The target was UPF0213 protein F3I50_16835 from Gammaproteobacteria.

Target sequence: MSQQWQLYIVRTAKGSLYTGITTDVMRRFDQHQTGRGARALRGKGPLALVFHCDAGDRASASRLEYQVKQLTRQQKLQLVAGQPVSLESWLGITAGD

Starting nanobody, numbered sequentially along the chain: QVQLVESGGGLVQAGGSLRLSCAASGFTSDNVVFAWFRRAPGKEREFVAAILRIFGDTFYTDSVKGRFTISRDHAKNTVSLQMNSLRPEDTAVYYCAAVNPVLRRYPGYDYWGQGTRVTVSA

Structure prediction before any mutation:
Amino acid sequence: MSQQWQLYIVRTAKGSLYTGITTDVMRRFDQHQTGRGARALRGKGPLALVFHCDAGDRASASRLEYQVKQLTRQQKLQLVAGQPVSLESWLGITAGD
Amino acid sequence: QVQLVESGGGLVQAGGSLRLSCAASGFTSDNVVFAWFRRAPGKEREFVAAILRIFGDTFYTDSVKGRFTISRDHAKNTVSLQMNSLRPEDTAVYYCAAVNPVLRRYPGYDYWGQGTRVTVSA
């Protein structure tokens, strides 16, 4: 059985929104906060985890990550404000707009 | 226990202004998204505005952009919605809502206030 992947969004101190996937959001976020995570986030603290949701298996999570990374900053903020249950449904509705 | 209490609703003429406040208590973390929603008579509740508590990032639904401003007061743990250039279609019960994205167990916003009524007369 495949591990459950999650998609998450981290906000940096200056307002950049970083999208990632992982099997353990809290552990990965701790790695980012302590400088042991993504190079792009080093020195960008304080960080905040502003969204996460289940993303299925790794293949599904990777597809969702790609789609979320294509969003504009305003669209990512809409996603964060909406806090959707189903990211796939949200992306389908938002992509049609 | 998290509690949200709205105030500031009332009756106002079209073109006027109101300021809504939401007193928030019981949060153990600053990682909170606050939002205002509204429900007009006979309609479903709709999103109005949101603010990330820590950083102050804001987002608005299109119909209120340029007229409404969501803001926070760090010292008083309040969230406000300044509503300018009000129109009759802004008439609704306005609700304060909140969620901690790290602790979220359910879809959408976990905490809701009781609502405050805003009536905009022609």

All structures, and all gains, losses and ties in binding, were computed rather than measured.

## Mutant 1: L52V and Y109W

As a result of L52V and Y109W, predicted affinity fell below that of the starting design. In CDR2, L52 had grazed target R11, V50 and V80, while Y109 in CDR3 had rested on target A81 and hydrogen-bonded to its backbone. Tryptophan lacks tyrosine's hydroxyl, a possible cost, but the mutant could not be placed reliably on the target.

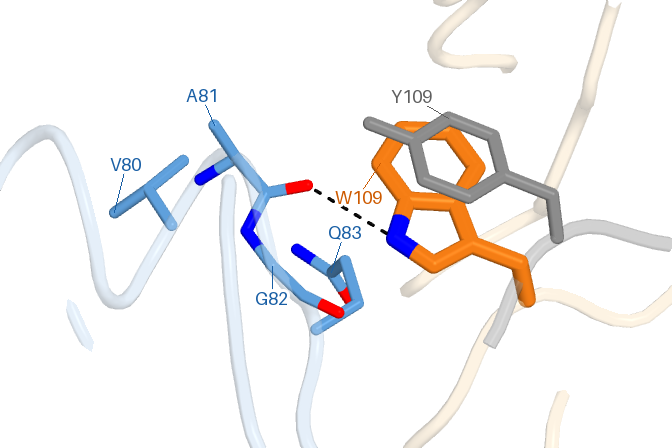
Y109W near target V80, A81, G82 and Q83, with the old side chain gray, the new one orange and target residues blue. Only one of the repeated predictions is pictured each time, with dashes for its possible hydrogen bonds; the text counts only contacts that most of the models share.

## Mutant 2: P101E and P107M

The P101E/P107M mutant was predicted to perform worse than the current lead, still the starting design. In CDR3, P101 had contacted target V50 and made a backbone hydrogen bond to target H52, and P107 had lain against target V85. No dependable complex emerged, although a charged glutamate would plausibly sit poorly beside nonpolar valine.

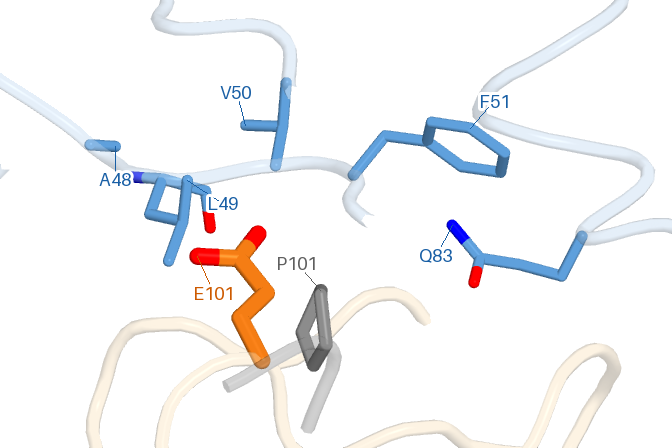
P101E beside target L49, V50 and F51.

## Mutant 3: P101L and Y109I

For P101L with Y109I, the prediction was weakened binding relative to the current lead. The new contacts were uncertain. Isoleucine cannot make the side-chain hydrogen bond that Y109 had given target A81, but the effects of the two edits could not be separated here.

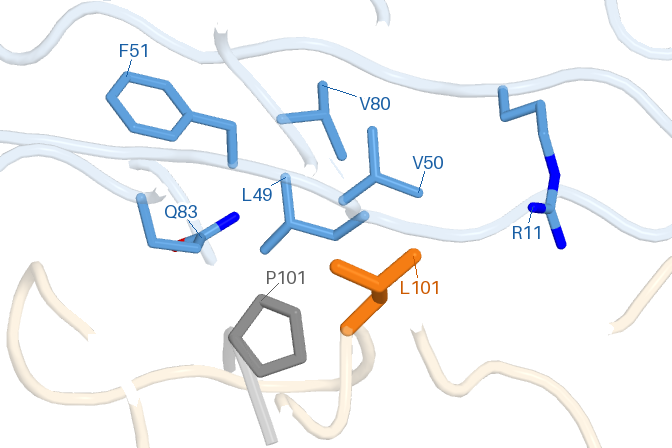
P101L with target L49, V50, F51 and Q83.

## Mutant 4: R104M and P107I

The R104M/P107I mutant seemed, in the model, to bind less strongly than the current lead. In CDR3, R104 had hydrogen-bonded to the backbones of target H52 and Q83 and to the Q83 side chain. Methionine cannot donate such bonds, and isoleucine may have reshaped the loop beside target V85, but the binding geometry was unresolved.

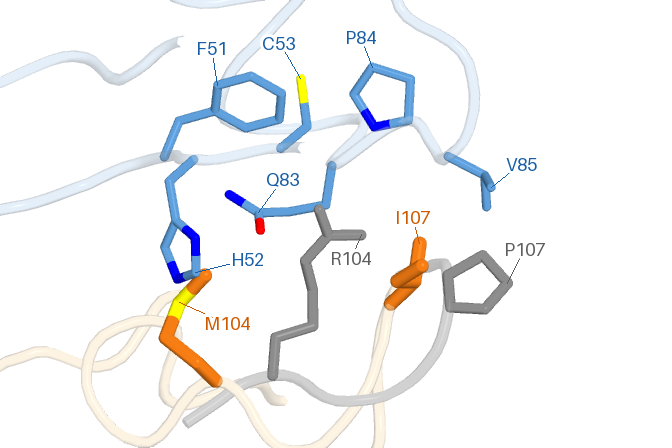
R104M and P107I, overlaid on the earlier pose, near target H52, Q83 and V85.

## Mutant 5: P101Y and Y109H

P101Y with Y109H was computed to be a probable impairment. The edits put a large ring where proline had met target V50 and shortened the side chain that had reached target A81. Either could have spoiled the fit, and no trustworthy pose was available to distinguish them.

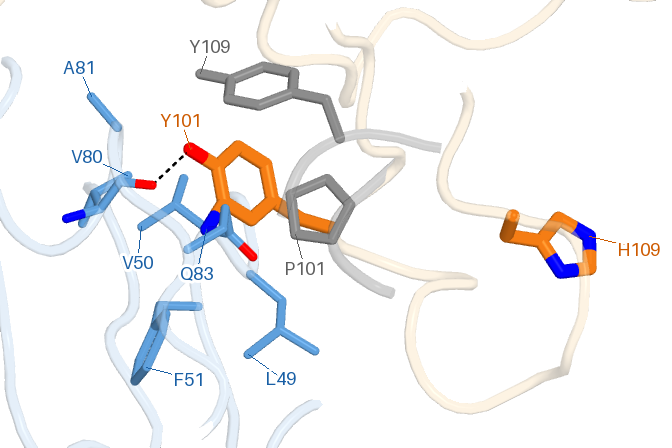
P101Y and Y109H with target V50, F51, A81 and Q83.

## Mutant 6: L52F and D57I

When the binder took on L52F and D57I, its engagement was expected to be impaired. In CDR2, D57 had formed salt bridges with target R11 and R73, which isoleucine cannot do, and phenylalanine added bulk at a position near target R11. Lost charge pairing was a reasonable explanation, although the mutant's placement was uncertain.

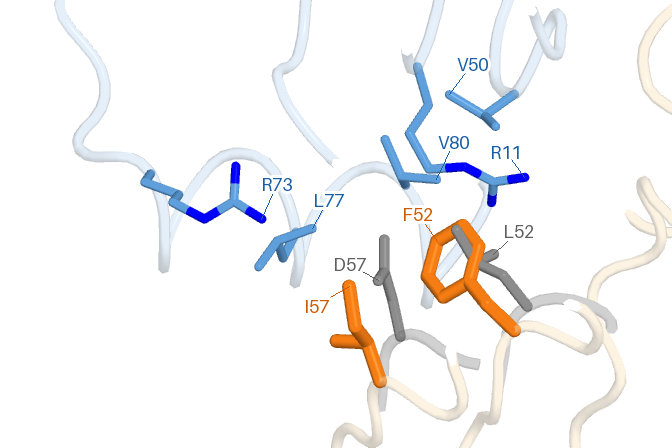
L52F and D57I near target R11, V50 and R73.

## Mutant 7: P101L and R104T

With P101L and R104T, predicted affinity held about level, and the current lead stayed in place. L101 kept proline's contact with target V50 and its backbone bond to target H52. T104 made a backbone bond to target H52 but lacked arginine's bonds to target Q83. Elsewhere, gains such as binder P107 meeting target F51 may have offset losses such as binder V102 leaving target M26 and L49.

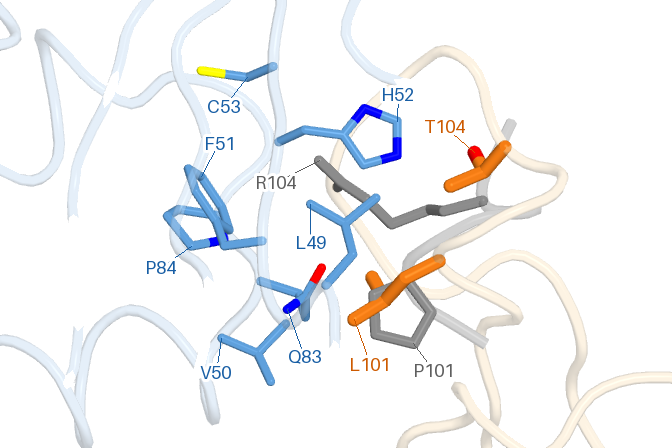
P101L and R104T beside target V50, H52 and Q83.

## Mutant 8: P101L and L103R

The P101L/L103R mutant performed far better than the current lead in prediction, and both edits were carried forward. Where proline had packed only against target V50, leucine extended along the target strand from L49 to H52 and kept the backbone bond. Binder R104 gained packing against target H52, although binder G108 lost its backbone bond to target Q83.

Binder position 103 had no persistent contact before or after, so broader burial of leucine was the likelier cause. Because P101L had brought no gain in mutants 3 and 7, any benefit may have depended on keeping Y109 and R104, or on adding R103.

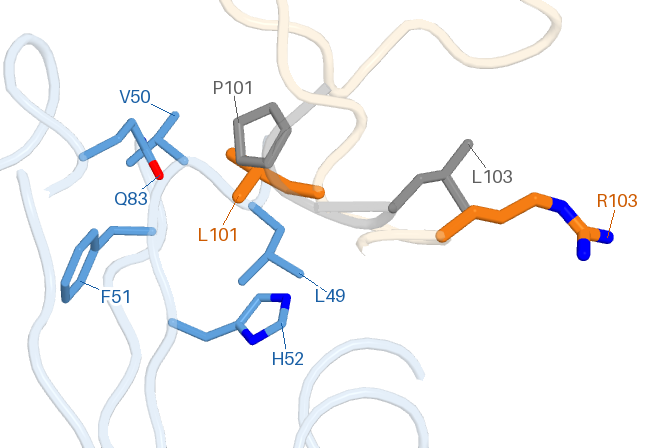
P101L and L103R with target L49 to H52 and Q83.

## Mutant 9: F55Q and P107I

For F55Q with P107I, modelled binding was greatly weakened relative to the current lead. The F55 ring in CDR2 had lain against target R11, A13, P46 and A48, and P107 against target V85. Flexible, polar glutamine was probably a poor substitute for that ring, but no reliable complex was obtained, and P107I may have contributed.

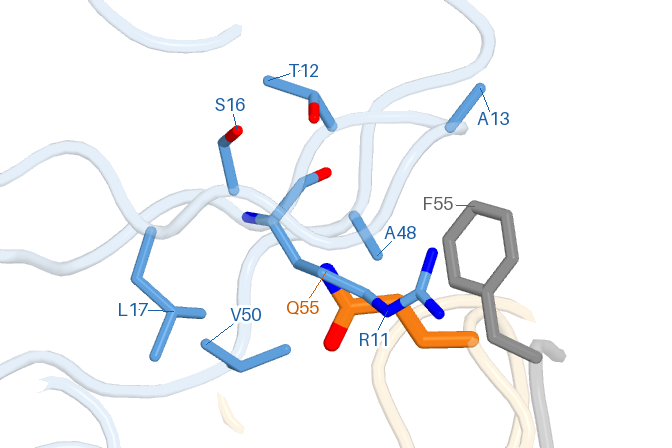
F55Q, overlaid on the earlier pose, near target R11, A13 and A48.

## Mutant 10: L52R and F59M

The L52R/F59M mutant appeared, by computation, to bind far less strongly than the current lead. L52 had packed against target V50, and F59 against L77 and A81 on a target helix. The new contacts could not be established. Arginine may have brought unwelcome charge to a nonpolar contact near target R11, while methionine gave up a flat aromatic face.

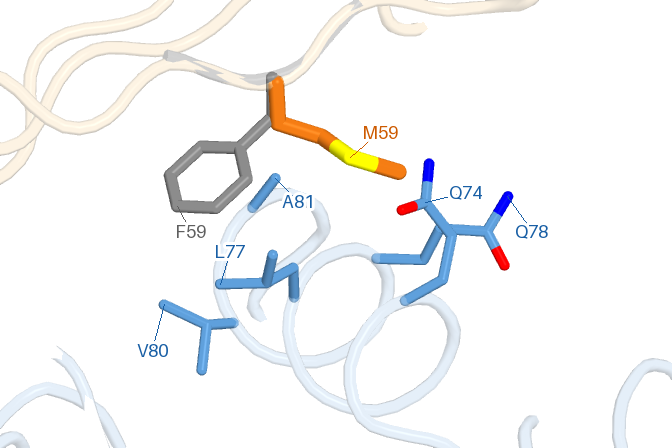
F59M, overlaid on the earlier pose, beside target L77, Q78 and A81.

## Mutant 11: F55Y and Y109N

F55Y with Y109N was a probable large impairment in the model, with no credible pose. Tyrosine added a hydroxyl to the ring beside target R11 and A13. Asparagine was perhaps too short to replace Y109, which had bonded to target A81 and leaned on target Q83. Neither edit was tested alone.

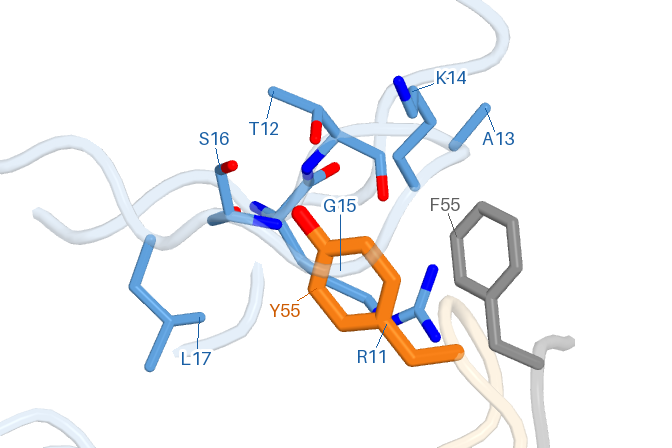
F55Y, overlaid on the earlier pose, near target R11 to L17.

## Mutant 12: A50I and P107W

Once the binder carried A50I and P107W, its engagement was predicted to be severely impaired. A50 in CDR2 had met target A81, and P107 had met target V85. Both replacements were much larger, suggesting crowding, although the complex was too uncertain to show it.

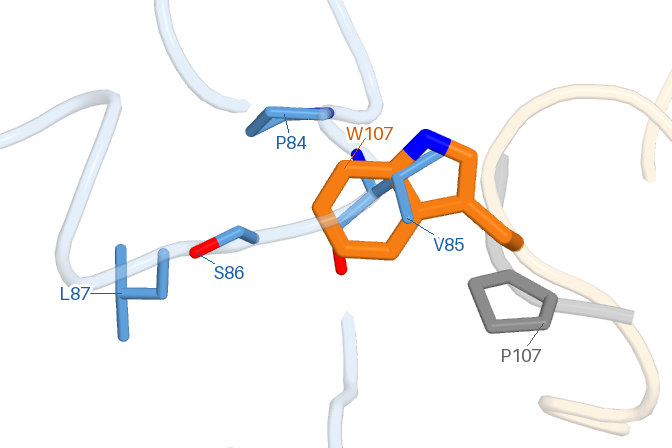
P107W, overlaid on the earlier pose, beside target P84 to L87.

## Mutant 13: V33S and R104S

As a result of V33S and R104S, predicted affinity dropped sharply. V33 in CDR1 had brushed target V50 and Q83, whereas S33 made no lasting contact. S104 offered a backbone bond to target H52 without arginine's packing. The binder shifted, bringing its I54 onto target R11 but breaking the bond from its N31 to target L49. The smaller side chains may have left the earlier pose unsupported.

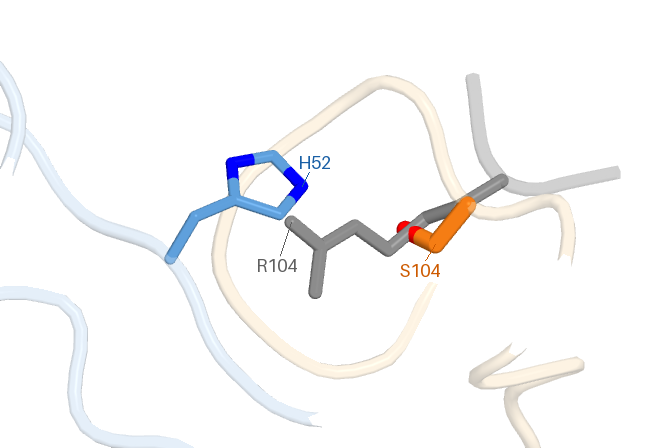
R104S beside target H52, with the old binder overlaid on the new pose.

## Mutant 14: D30N and I54L

The D30N/I54L mutant was predicted to outperform the current lead, and replaced it. Binder position 30 made no stable contact in either form, and L54 grazed target L47 and A48 where isoleucine had grazed only A48. Binder N31 gained packing against target L49. This suggested an indirect adjustment of CDR1, though neither edit could be credited individually.

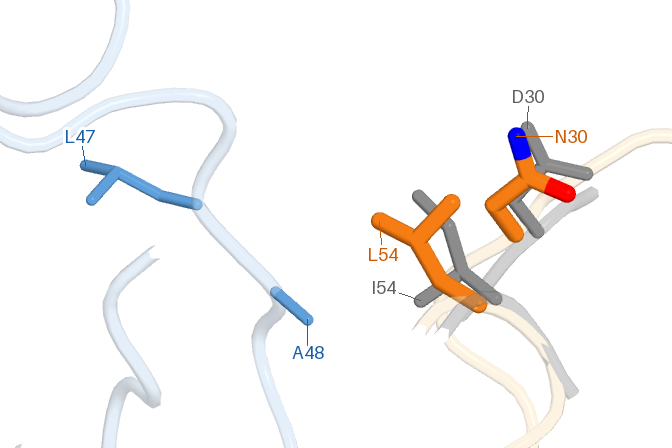
I54L and D30N with target L47 and A48.

## Mutant 15: N31W and D57I

For N31W with D57I, the prediction was much weaker binding than the current lead's. N31 had contacted target F29 and L49 and bonded to the L49 backbone, while D57 had paired with target R11. The binder adopted a different pose, with W31 on target R11, V50 and L77, and I57 on target L77 and Q78. The new packing apparently did not compensate for the lost polar anchors.

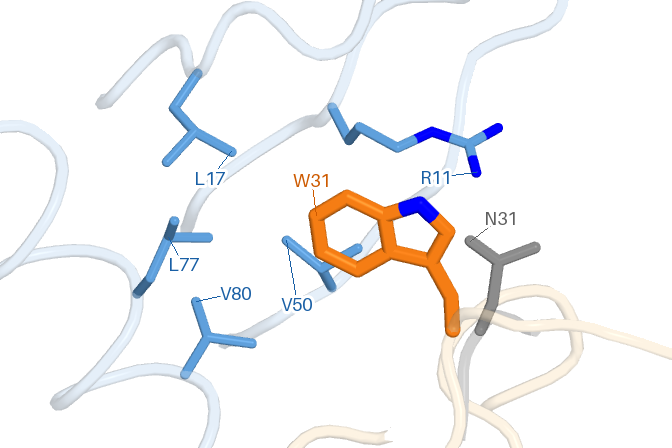
N31W near target R11, V50 and L77, with the old binder overlaid on the new pose.

## Mutant 16: N100D and D110S

The N100D/D110S mutant seemed, in prediction, to bind more strongly than the current lead, and both edits were kept. Neither CDR3 position touched the target consistently before or after. Binder R104 gained a hydrogen bond to target H52 and lost one to target Q83. Moving a negative charge may have adjusted the loop, but the contacts did not clearly explain the gain.

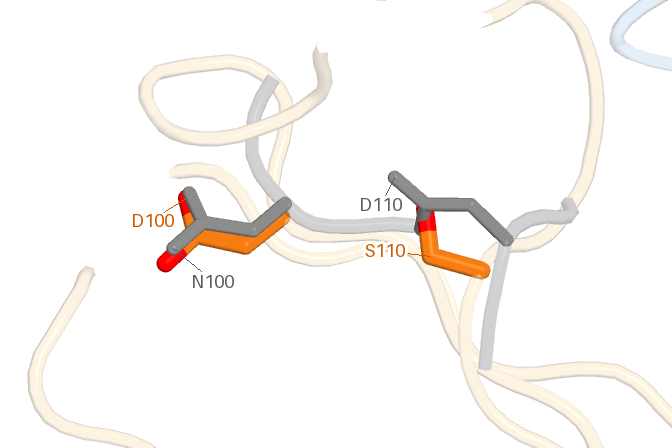
N100D and D110S, with no target residue close enough to be drawn.

## Mutant 17: N31K and Y109L

With N31K and Y109L in the binder, engagement was expected to be greatly impaired. The original side chains had combined packing with hydrogen bonds to the target backbone, at L49 and A81 respectively. Lysine differs from asparagine in reach and charge, and leucine has no polar group, so both bonds were plausibly lost. No firm pose was available to confirm this.

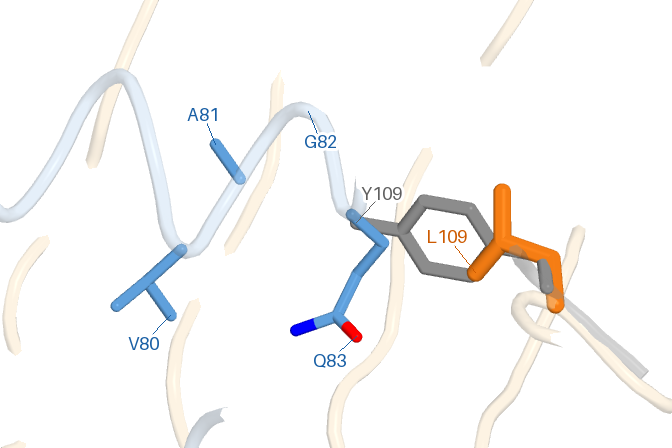
Y109L, overlaid on the earlier pose, near target V80 to Q83.

## Mutant 18: R53W and L101P

Following R53W and L101P, computed affinity fell far below the current lead's. Binder position 53 had no sustained contact either way. Proline kept the backbone bond to target H52, but its packing shrank to target V50 alone, and binder N31 and L52 also lost packing. This supported the inferred value of L101, although R53W may have added to the loss.

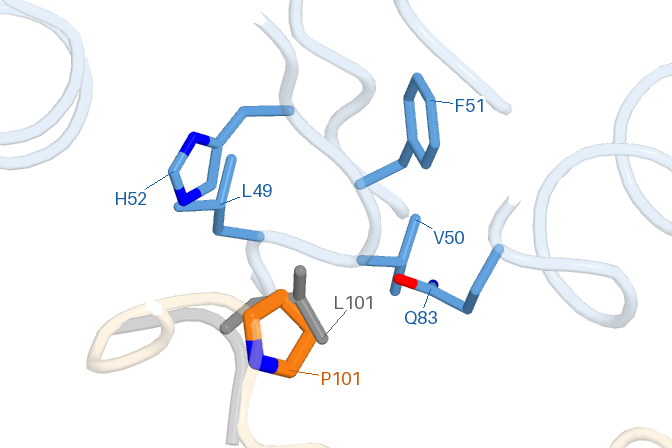
L101P beside target L49 to H52 and Q83.

## Final design

The best design was mutant 16, which carried D30N, I54L, N100D, P101L, L103R and D110S. It was predicted to bind far better than the starting design, and its interface was modelled with confidence.

Final sequence: QVQLVESGGGLVQAGGSLRLSCAASGFTSNNVVFAWFRRAPGKEREFVAAILRLFGDTFYTDSVKGRFTISRDHAKNTVSLQMNSLRPEDTAVYYCAAVDLVRRRYPGYSYWGQGTRVTVSA

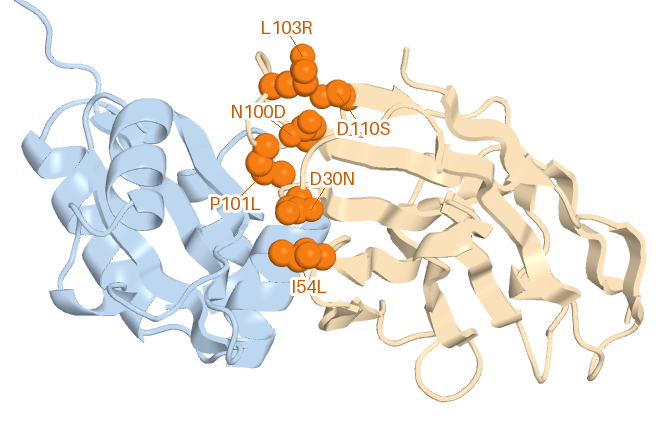
The final complex, with the target pale blue, the binder pale orange and side chains that differ from the start as orange spheres.

## What the predictions favored

Along the target strand from L49 to H52, the predictions favored leucine's nonpolar surface at binder position 101, together with the long, hydrogen-bonding R104 and the compact amide of N31. Around target L77 to Q83, they favored keeping the binder's aromatic F59 and Y109 and its small A50, with framework F47 also resting on target A81. Binder F55 covered target R11, A13, P46 and A48, the acidic D57 paired with target R11 and R73, and the compact P107 met target V85.

The changes to avoid were those that stripped polar anchors, added charge at nonpolar contacts, removed aromatic rings or enlarged binder positions 50 and 107. Apart from P101L, every retained edit lay at a position with little or no target contact. Because all edits came in pairs, these preferences remained inferences, but overall the predictions favored preserving the anchors, extending the packing at position 101 and varying the surrounding loop residues.